The binder covers a surface made mostly of loops on a DUF771 domain-containing protein from Lactococcus. Acidic side chains lie there beside a patch of aromatic and aliphatic ones, with a strand and helices nearby. The binder is a nanobody, numbered sequentially along its chain rather than by an antibody scheme. All structures and binding outcomes described here are computed by a model, and none is measured experimentally.

Target sequence: MEQQMLTAQVTLVIPEDKVLIDKVEYQELKKSHLVTIDSMQEFCSYAGWSPDTMTKILLKPSIRNSIDIERNEEGWAYYGLGQGNHWWFLAEQAMDFIKNDLKKYIGK

Starting nanobody: QVQLVESGGALVQPGGSLRLSCAASGFTVSNSLMRWYRQAPGKEREWVAGMFSSPGWISYEDSVKGRFTISRDDARNTVYLQMNSLKPEDTAVYYCNVRLRRNYWGQGTQVTVSS

Backbone model:
Amino acid sequence: MEQQMLTAQVTLVIPEDKVLIDKVEYQELKKSHLVTIDSMQEFCSYAGWSPDTMTKILLKPSIRNSIDIERNEEGWAYYGLGQGNHWWFLAEQAMDFIKNDLKKYIGK
Amino acid sequence: QVQLVESGGALVQPGGSLRLSCAASGFTVSNSLMRWYRQAPGKEREWVAGMFSSPGWISYEDSVKGRFTISRDDARNTVYLQMNSLKPEDTAVYYCNVRLRRNYWGQGTQVTVSS
């Protein structure tokens, strides 16, 4: 049984008012302009983790007491654990956490 | 330069009301995480209330819920704390705070609730 393949070459014209950039570069530009991250789902999309895994990590008392905006003056996360509440984060500090601290909790 | 100036602290009787003001400069209150803290003599500074307009968040410490209301006036770049049904345990220096890249604090305004 042979595998059938069809190959075509296509030329795409990029409009003069647009640029071609890779997905990683676009995501970095988008992230640099955020003030807040407005959901756990969005936060996890930047980290590459599931919401369940991230929530377990953020609920650890040592972490929560450090980052919960209602418990620590230096906090940057709102724990949206109640009626009509949702998680949100100060973007700069949240991205620093993903970049610098999150790998400490891999497999835990 | 970020600056916060509180005003409105006074001596009041129990059950009375006060409105504290926090005039801000160097940033826009409508785009910032604004908080009120208080510190009673011999105690650590404690969070009282906070607001952040981007996610529409407003929250209060349990002991002040229903009695205190945080609000803002964007035209005056000012945040308020309306304090009703004041109790002697509300006696403290009240501080305005903004959380930007770092915390900035006002000088505080004294609230004293006494007969």
């Amino acid at each position: 049984m042979e595998q059938q393949m069809l190959t075509a070459q296509v030329t795409l014209v990029i409009p003069e008012d647009k640029v071609l950039i890779d997905k990683v570069e676009y995501q970095e530009l988008k992230k640099s302009h955020l003030v807040t991250i407005d959901s756990m789902q969005e936060f996890c999309s930047y980290a590459g983790w599931s919401p369940d895994t991230m929530t377990k990590i953020l609920l650890k008392p040592s972490i929560r007491n450090s980052i919960d905006i209602e418990r620590n003056e230096e906090g940057w996360a709102y724990y949206g654990l109640g009626q009509g509440n949702h998680w949100w984060f100060l973007a700069e500090q949240a991205m620093d956490f993903i970049k610098n601290d999150l790998k400490k909790y891999i497999g835990k | 330069q970020v600056q916060l100036v509180e005003s409105g602290g006074a001596l009041v009787q129990p059950g009375g009301s006060l409105r504290l003001s926090c005039a801000a400069s160097g940033f826009t209150v409508s785009n910032s995480l604004m908080r009120w803290y208080r510190q009673a003599p011999g105690k650590e500074r404690e969070w009282v209330a906070g607001m952040f307009s981007s996610p529409g968040w407003i929250s209060y410490e349990d002991s002040v819920k229903g009695r205190f209301t945080i609000s803002r006036d964007d035209a005056r770049n000012t945040v308020y704390l309306q304090m009703n049904s004041l109790k002697p345990e509300d006696t403290a220096v009240y501080y305005c705070n903004v959380r930007l890249r770092r915390n900035y604090w006002g000088q505080g305004t004294q609230v004293t609730v006494s007969s």

In the starting model, the binder's Leu33 in CDR1 and Phe52, Pro55 and Trp57 in CDR2 gather around the target's Trp88. The CDR3 residues Arg99 and Asn103 meet the target loop bearing Glu73 and Glu74, while the framework residues Tyr37, Arg45 and Trp105 also contact Glu73. Each new design is made from, and compared with, the working design, meaning the best one so far.

## Design 1: lysine at 103

With N103K in CDR3, predicted binding is much weaker. The original asparagine hydrogen-bonds to the backbone of the target's Glu73 and to Glu74, whereas the variant cannot be placed on the target with confidence. A positive charge might seem suited to these glutamates, but the site probably depends on the short reach and bonding geometry of the amide. Asn103 stays.

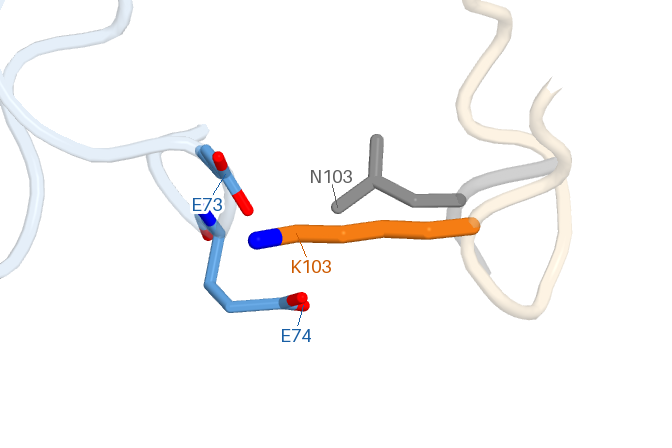
N103K is laid onto the earlier pose near the target's Glu73 and Glu74, with the old side chain gray, the new one orange and target residues blue. Here and below, any dashes link polar atoms that lie close in one sampled model; a bond that most other predictions lack is treated as absent in the text.

## Design 2: positions 99 to 101

Together, R99H, L100S and R101F in CDR3 are predicted to diminish binding sharply. Before the change, Arg99 forms a salt bridge with the target's Glu74, hydrogen-bonds to its backbone and rests against Leu90. The binder's Leu100 only grazes the target's Gln93, and Arg101 pairs with Glu92. No reliable complex emerges afterward. Losing both arginines beside an acidic surface is a plausible cause, though the individual effects cannot be separated. None is kept.

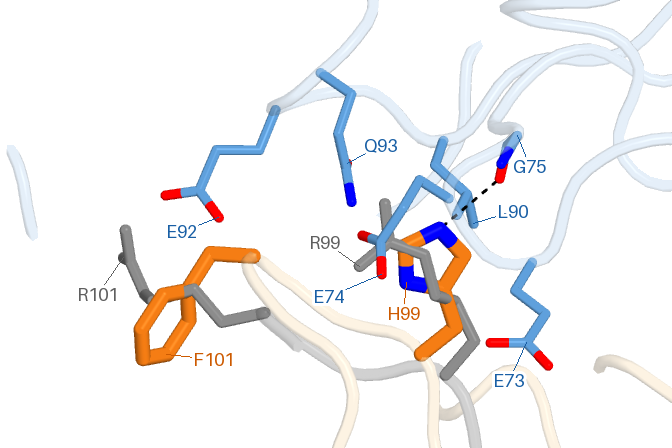
R99H and R101F are shown with the target's Glu73, Glu74, Leu90 and Glu92.

## Design 3: glutamate at 52

F52E in CDR2 makes predicted binding far weaker. The phenylalanine lies against the target's Thr36, Trp88 and Leu90, and with glutamate the pose becomes uncertain. Burying a carboxylate among these largely nonpolar neighbors would strip it of water with little compensation. The starting sequence remains the working design.

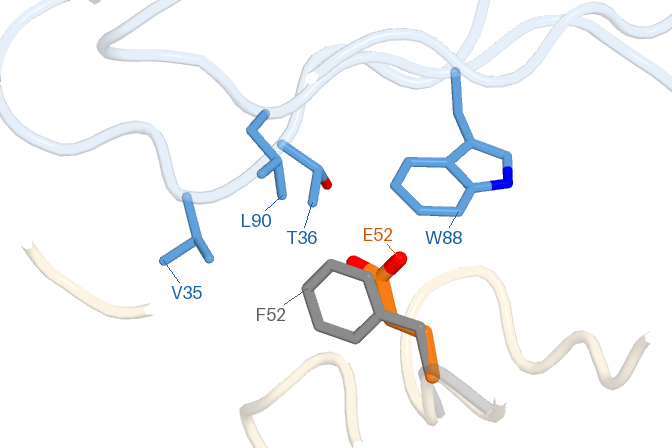
F52E is overlaid on the earlier pose beside the target's Thr36, Trp88 and Leu90.

## Design 4: positions 52, 54 and 101

Combining F52I and S54Q in CDR2 with R101S in CDR3 is predicted to boost binding. Of the phenylalanine's partners on the target, Ile52 retains only Trp88. Where Ser54 hardly reaches the target's Thr36, Gln54 bonds to it through the backbone and also hydrogen-bonds to Asp38. Ser101 replaces the salt bridge to the target's Glu92 with a hydrogen bond.

Elsewhere, the binder's Pro55 meets Asp38 and its Arg99 and Leu100 engage Gln93, while framework Trp47 leaves Glu70. The new polar contacts may outweigh the lost packing, but no single substitution can be credited. All three enter the working design.

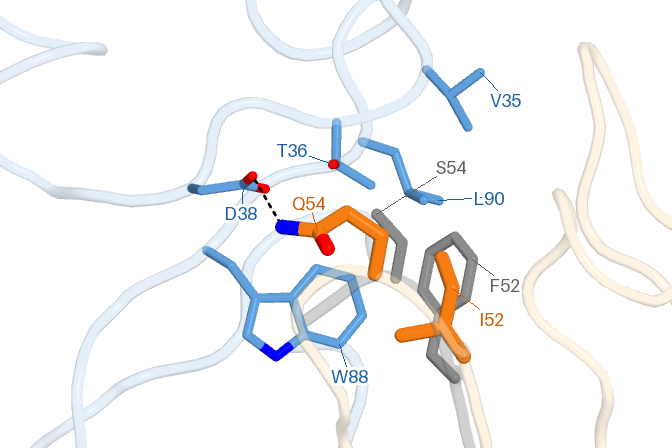
F52I and S54Q are shown with the target's Thr36, Asp38, Trp88 and Leu90.

## Design 5: positions 52, 54 and 101 again

Predicted binding is weaker with I52F, Q54A and S101R. The binder's Phe52 regains the target's Thr36 and Leu90, and Arg101 restores the salt bridge to Glu92. Ala54, however, cannot make the glutamine's hydrogen bonds, and Pro55 loses the target's Asp38. This is the starting sequence except for Ala54, so the result supports the previous combination without showing which member matters. The working design is unchanged.

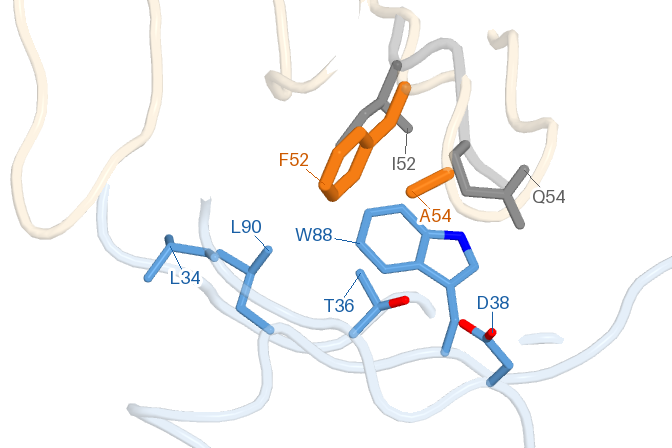
I52F and Q54A appear beside the target's Thr36, Asp38, Trp88 and Leu90.

## Design 6: isoleucine at 100

L100I in CDR3 leaves predicted binding about the same. The leucine's backbone hydrogen bond to the target's Gln93 fades to a marginal contact. The binder's Gln54 also loses its bond to Asp38, while its Arg99 trades contact with Gln93 for a bond to the Glu73 backbone. The side chain at 100 seems to contribute little, and leucine is retained.

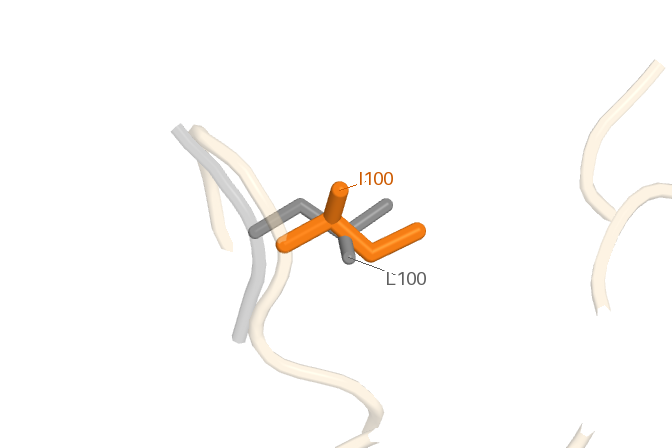
L100I is shown alone, with no target residue close enough to draw.

## Design 7: positions 33, 35 and 99

L33V and R35N in CDR1, together with R99A in CDR3, greatly weaken predicted binding. In the working design, Leu33 nestles against the target's Ile69, Trp88 and Leu90, while Arg35 and Arg99 bond to the backbone of Glu73 and Glu74, respectively. The variant has no dependable pose. Every replacement is shorter, so both the hydrophobic patch and the acidic loop probably lose partners. The set is discarded.

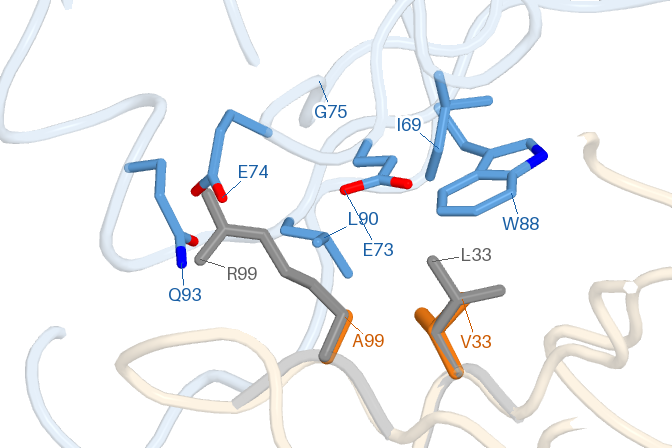
R99A and L33V are laid onto the earlier pose near the target's Ile69, Glu74, Trp88 and Leu90.

## Design 8: tyrosine at 52

I52Y is predicted to diminish binding. Tyrosine keeps the isoleucine's contact with the target's Trp88, adds Thr36 and hydrogen-bonds to the backbone of Leu34. Yet although the binder's Trp47 regains Glu70, its Gln54 loses the bonds to Thr36 and Asp38, and its Pro55 parts from Asp38. The larger ring may gain its own contacts by displacing the rest of CDR2. Ile52 stays for the next design.

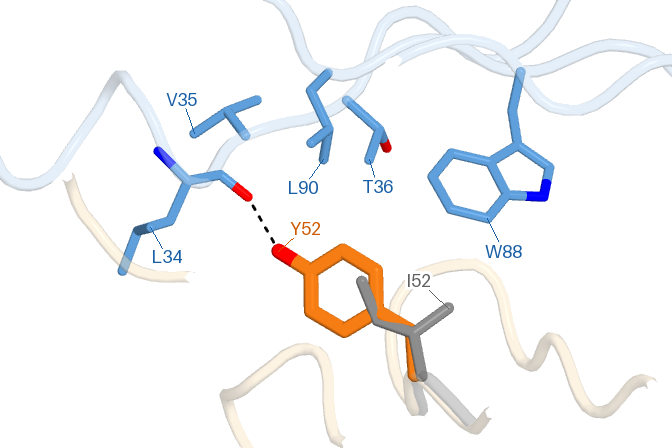
I52Y is shown with the target's Leu34, Thr36 and Trp88.

## Design 9: aspartate at 33

Predicted binding becomes much weaker with L33D. The leucine's contacts with the target's Ile69, Trp88 and Leu90 give way to a complex that cannot be modelled confidently. As at binder position 52, the likely problem is a charge forced into a hydrophobic patch. The substitution is dropped.

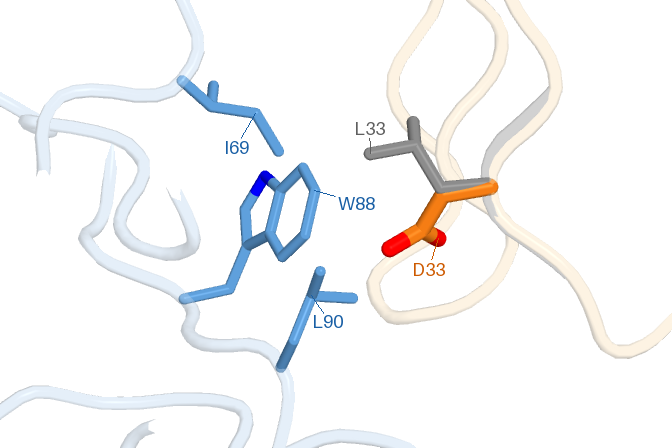
L33D is overlaid on the earlier pose among the target's Ile69, Trp88 and Leu90.

## Design 10: tyrosine at 57

W57Y in CDR2 gives stronger predicted binding. Like tryptophan, tyrosine lies against the target's Tyr78 and Trp88, but it also hydrogen-bonds to Glu70. The binder's Trp47 returns to Glu70, and its Arg99 gains backbone bonds to Glu73 and Gly75 while giving up the Glu74 salt bridge. The binder's Leu33 loses Leu90, and its Gln54 loses the backbone bond to Thr36.

A ring tipped with a hydroxyl appears well suited to this boundary between aromatic and acidic surface. Tyr57 joins the working design.

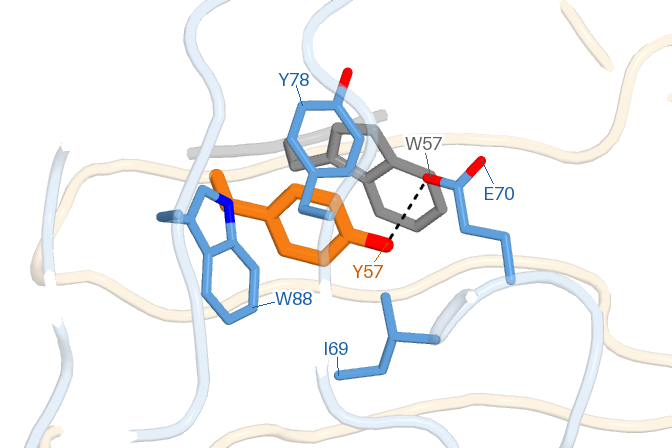
W57Y is shown with the target's Glu70, Tyr78 and Trp88.

## Design 11: leucine at 52

I52L is predicted to boost binding. Leucine preserves the isoleucine's contact with the target's Trp88 and also reaches Leu34. The two side chains are the same size, but leucine branches farther from the backbone, which probably extends the packing without the bulk of a ring. Leu52 is carried forward.

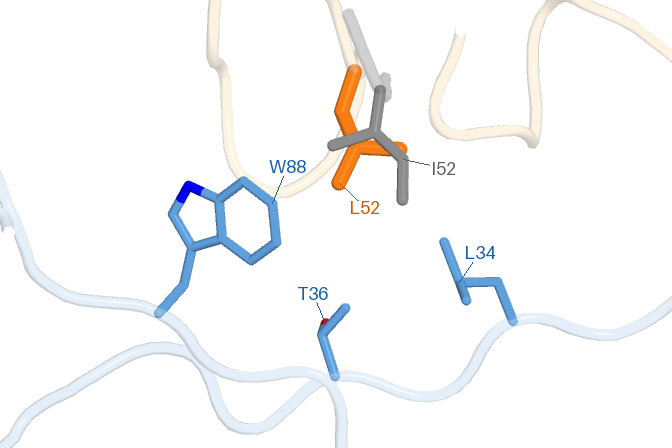
I52L appears beside the target's Leu34, Thr36 and Trp88.

## Design 12: glutamate at 103

N103E sharply weakens predicted binding. The asparagine's hydrogen bonds to the target's Glu73 and Glu74 give way to an uncertain pose. Glutamate lacks the amide's hydrogen-bond donor and would be repelled by these acids. Since lysine also fares poorly, size and geometry probably matter as well as charge. Asn103 is kept.

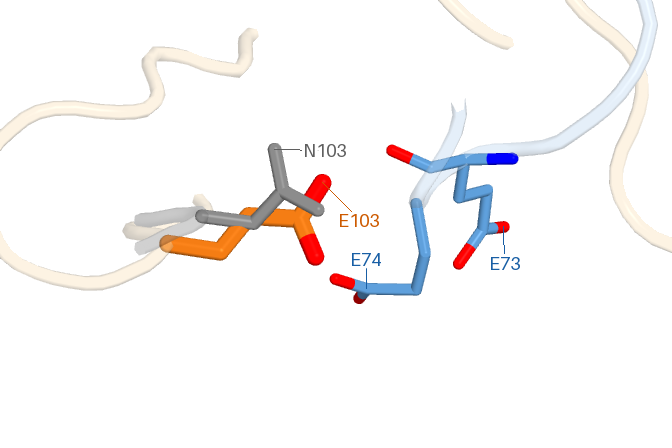
N103E is laid onto the earlier pose next to the target's Glu73 and Glu74.

## Design 13: tryptophan at 100

With L100W, predicted binding is essentially unchanged. The leucine by now only brushes the target's Lys31 and Leu34, whereas tryptophan lies along Ser32, His33 and Leu34 and makes a backbone bond to Gln93. The binder's Asn31 also engages the target's Ser32 to Leu34, while its Arg99 loses the Glu73 backbone bond. The added contacts bring no clear benefit, perhaps because they are peripheral. Leu100 remains.

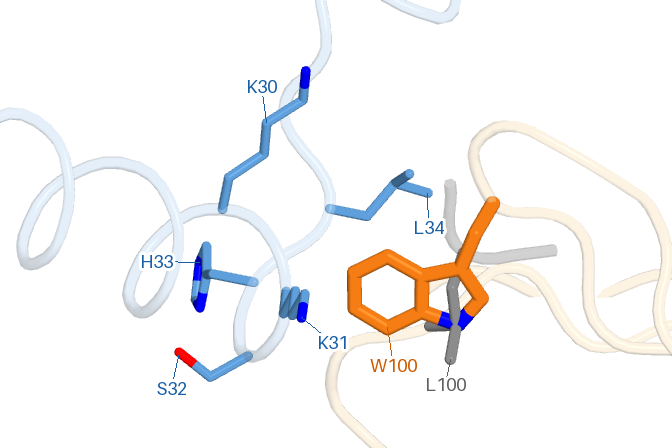
L100W is shown with the target's Lys31, Ser32, His33 and Leu34.

## Design 14: lysine at 99

R99K is predicted to diminish binding. Arginine hydrogen-bonds to the target backbone at Glu73, Glu74 and Gly75 and lies against Glu74 and Leu90. Lysine keeps Leu90 and forms a salt bridge with Glu74, but the backbone bonds disappear, as does contact between the binder's Leu33 and the target's Trp88. Charge alone seems unable to replace the broad guanidinium group, so arginine stays.

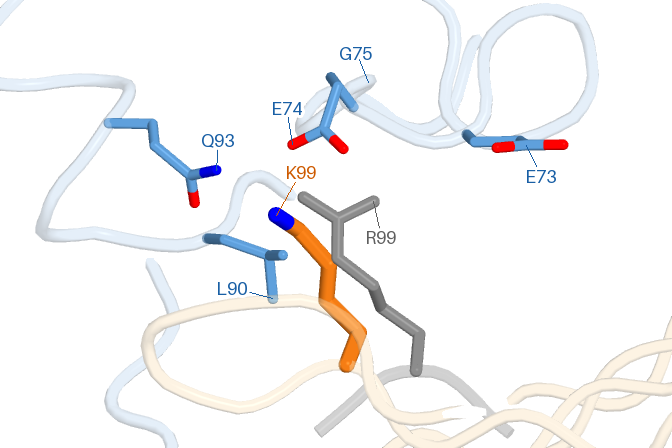
R99K is shown with the target's Glu73, Glu74, Gly75 and Leu90.

## Design 15: glutamine at 55

P55Q in CDR2 makes no appreciable difference to predicted binding. Proline rests against the target's Thr36, Asp38 and Trp88. Glutamine keeps the Trp88 contact and hydrogen-bonds to Thr36, Asp38 and His86, and the binder's Gln54 gains a bond to Thr36. These bonds may only repay the cost of shedding water and losing proline's rigidity. The working design retains Pro55.

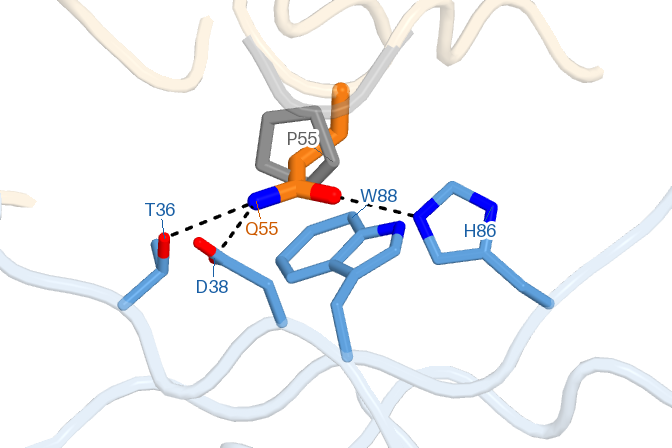
P55Q appears with the target's Thr36, Asp38, His86 and Trp88.

## Design 16: phenylalanine at 33

Predicted binding is far weaker with L33F. Phenylalanine keeps the leucine's contacts with the target's Ile69 and Trp88 and adds Leu90, while the binder's Tyr57 gains Ile69. These contacts do not explain the loss, although the ring may be too large to fit without strain. Leucine is retained.

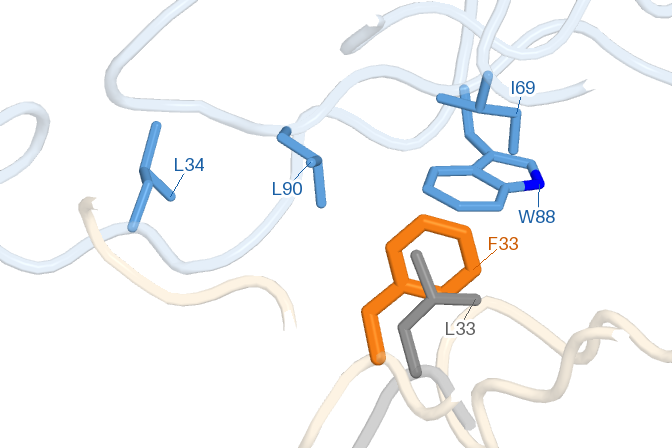
L33F is shown among the target's Ile69, Trp88 and Leu90.

## Design 17: isoleucine at 99

R99I is predicted to diminish binding greatly. Isoleucine still touches the target's Leu90, but it loses the packing on Glu74 and cannot make arginine's bonds to the backbone from Glu73 to Gly75. The penalty is larger than with lysine, consistent with charge helping and hydrogen bonding adding further support. Arg99 is kept.

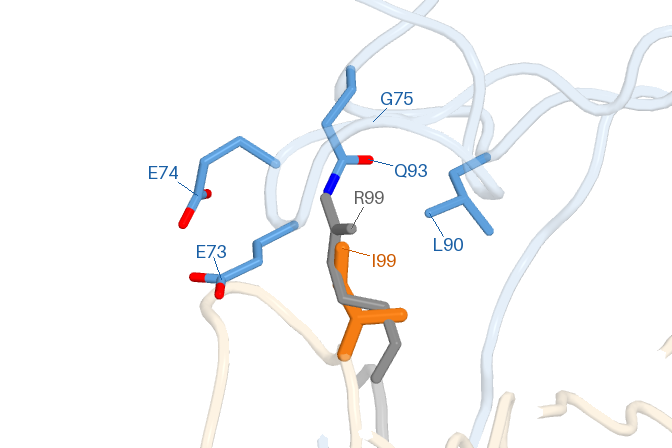
R99I is shown with the target's Glu73, Glu74, Gly75 and Leu90.

## What the target wants from a binder

The best design overall is design 11, which carries F52L, S54Q, W57Y and R101S. Its modelled interface is confident, and its predicted binding is much stronger than that of the starting nanobody.

Final nanobody: QVQLVESGGALVQPGGSLRLSCAASGFTVSNSLMRWYRQAPGKEREWVAGMLSQPGYISYEDSVKGRFTISRDDARNTVYLQMNSLKPEDTAVYYCNVRLSRNYWGQGTQVTVSS

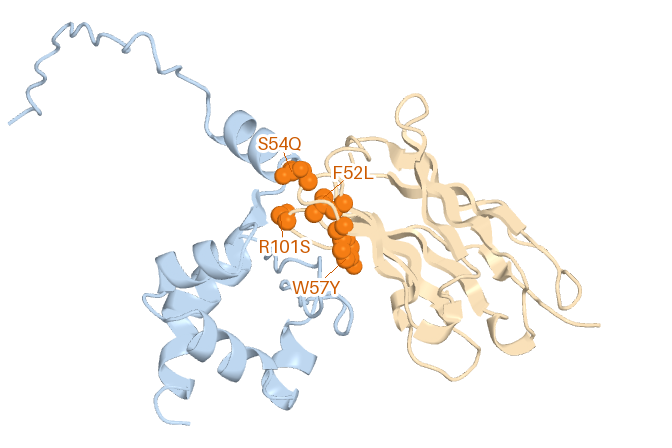
The final complex is shown with the target pale blue, the binder pale orange and the side chains that differ from the start as orange spheres.

Around the target's Trp88, the predictions favor nonpolar side chains of moderate size: leucine at binder position 33, against Ile69, and leucine at 52, reaching Leu34. At binder position 57 they favor tyrosine, which combines aromatic packing with a hydrogen bond to the target's Glu70.

Along the target's Glu73 to Gly75, they favor well-placed hydrogen-bond donors, namely the binder's Arg99 and Asn103. The binder's Arg35, Tyr37, Arg45 and Trp105 also meet Glu73, and its Trp47 and Ser59 meet Glu70, but none is varied alone. Binder positions 55 and 100 tolerate the replacements tried, and the separate value of Gln54 and Ser101 is unresolved.

The predictions argue against acidic residues at binder positions 33, 52 and 103, phenylalanine at 33, tyrosine at 52 and isoleucine at 99. They also disfavor lysine at 99 or 103, despite the acidic surface opposite. On this target, they reward shape and hydrogen-bond geometry more consistently than added contacts or opposite charge alone.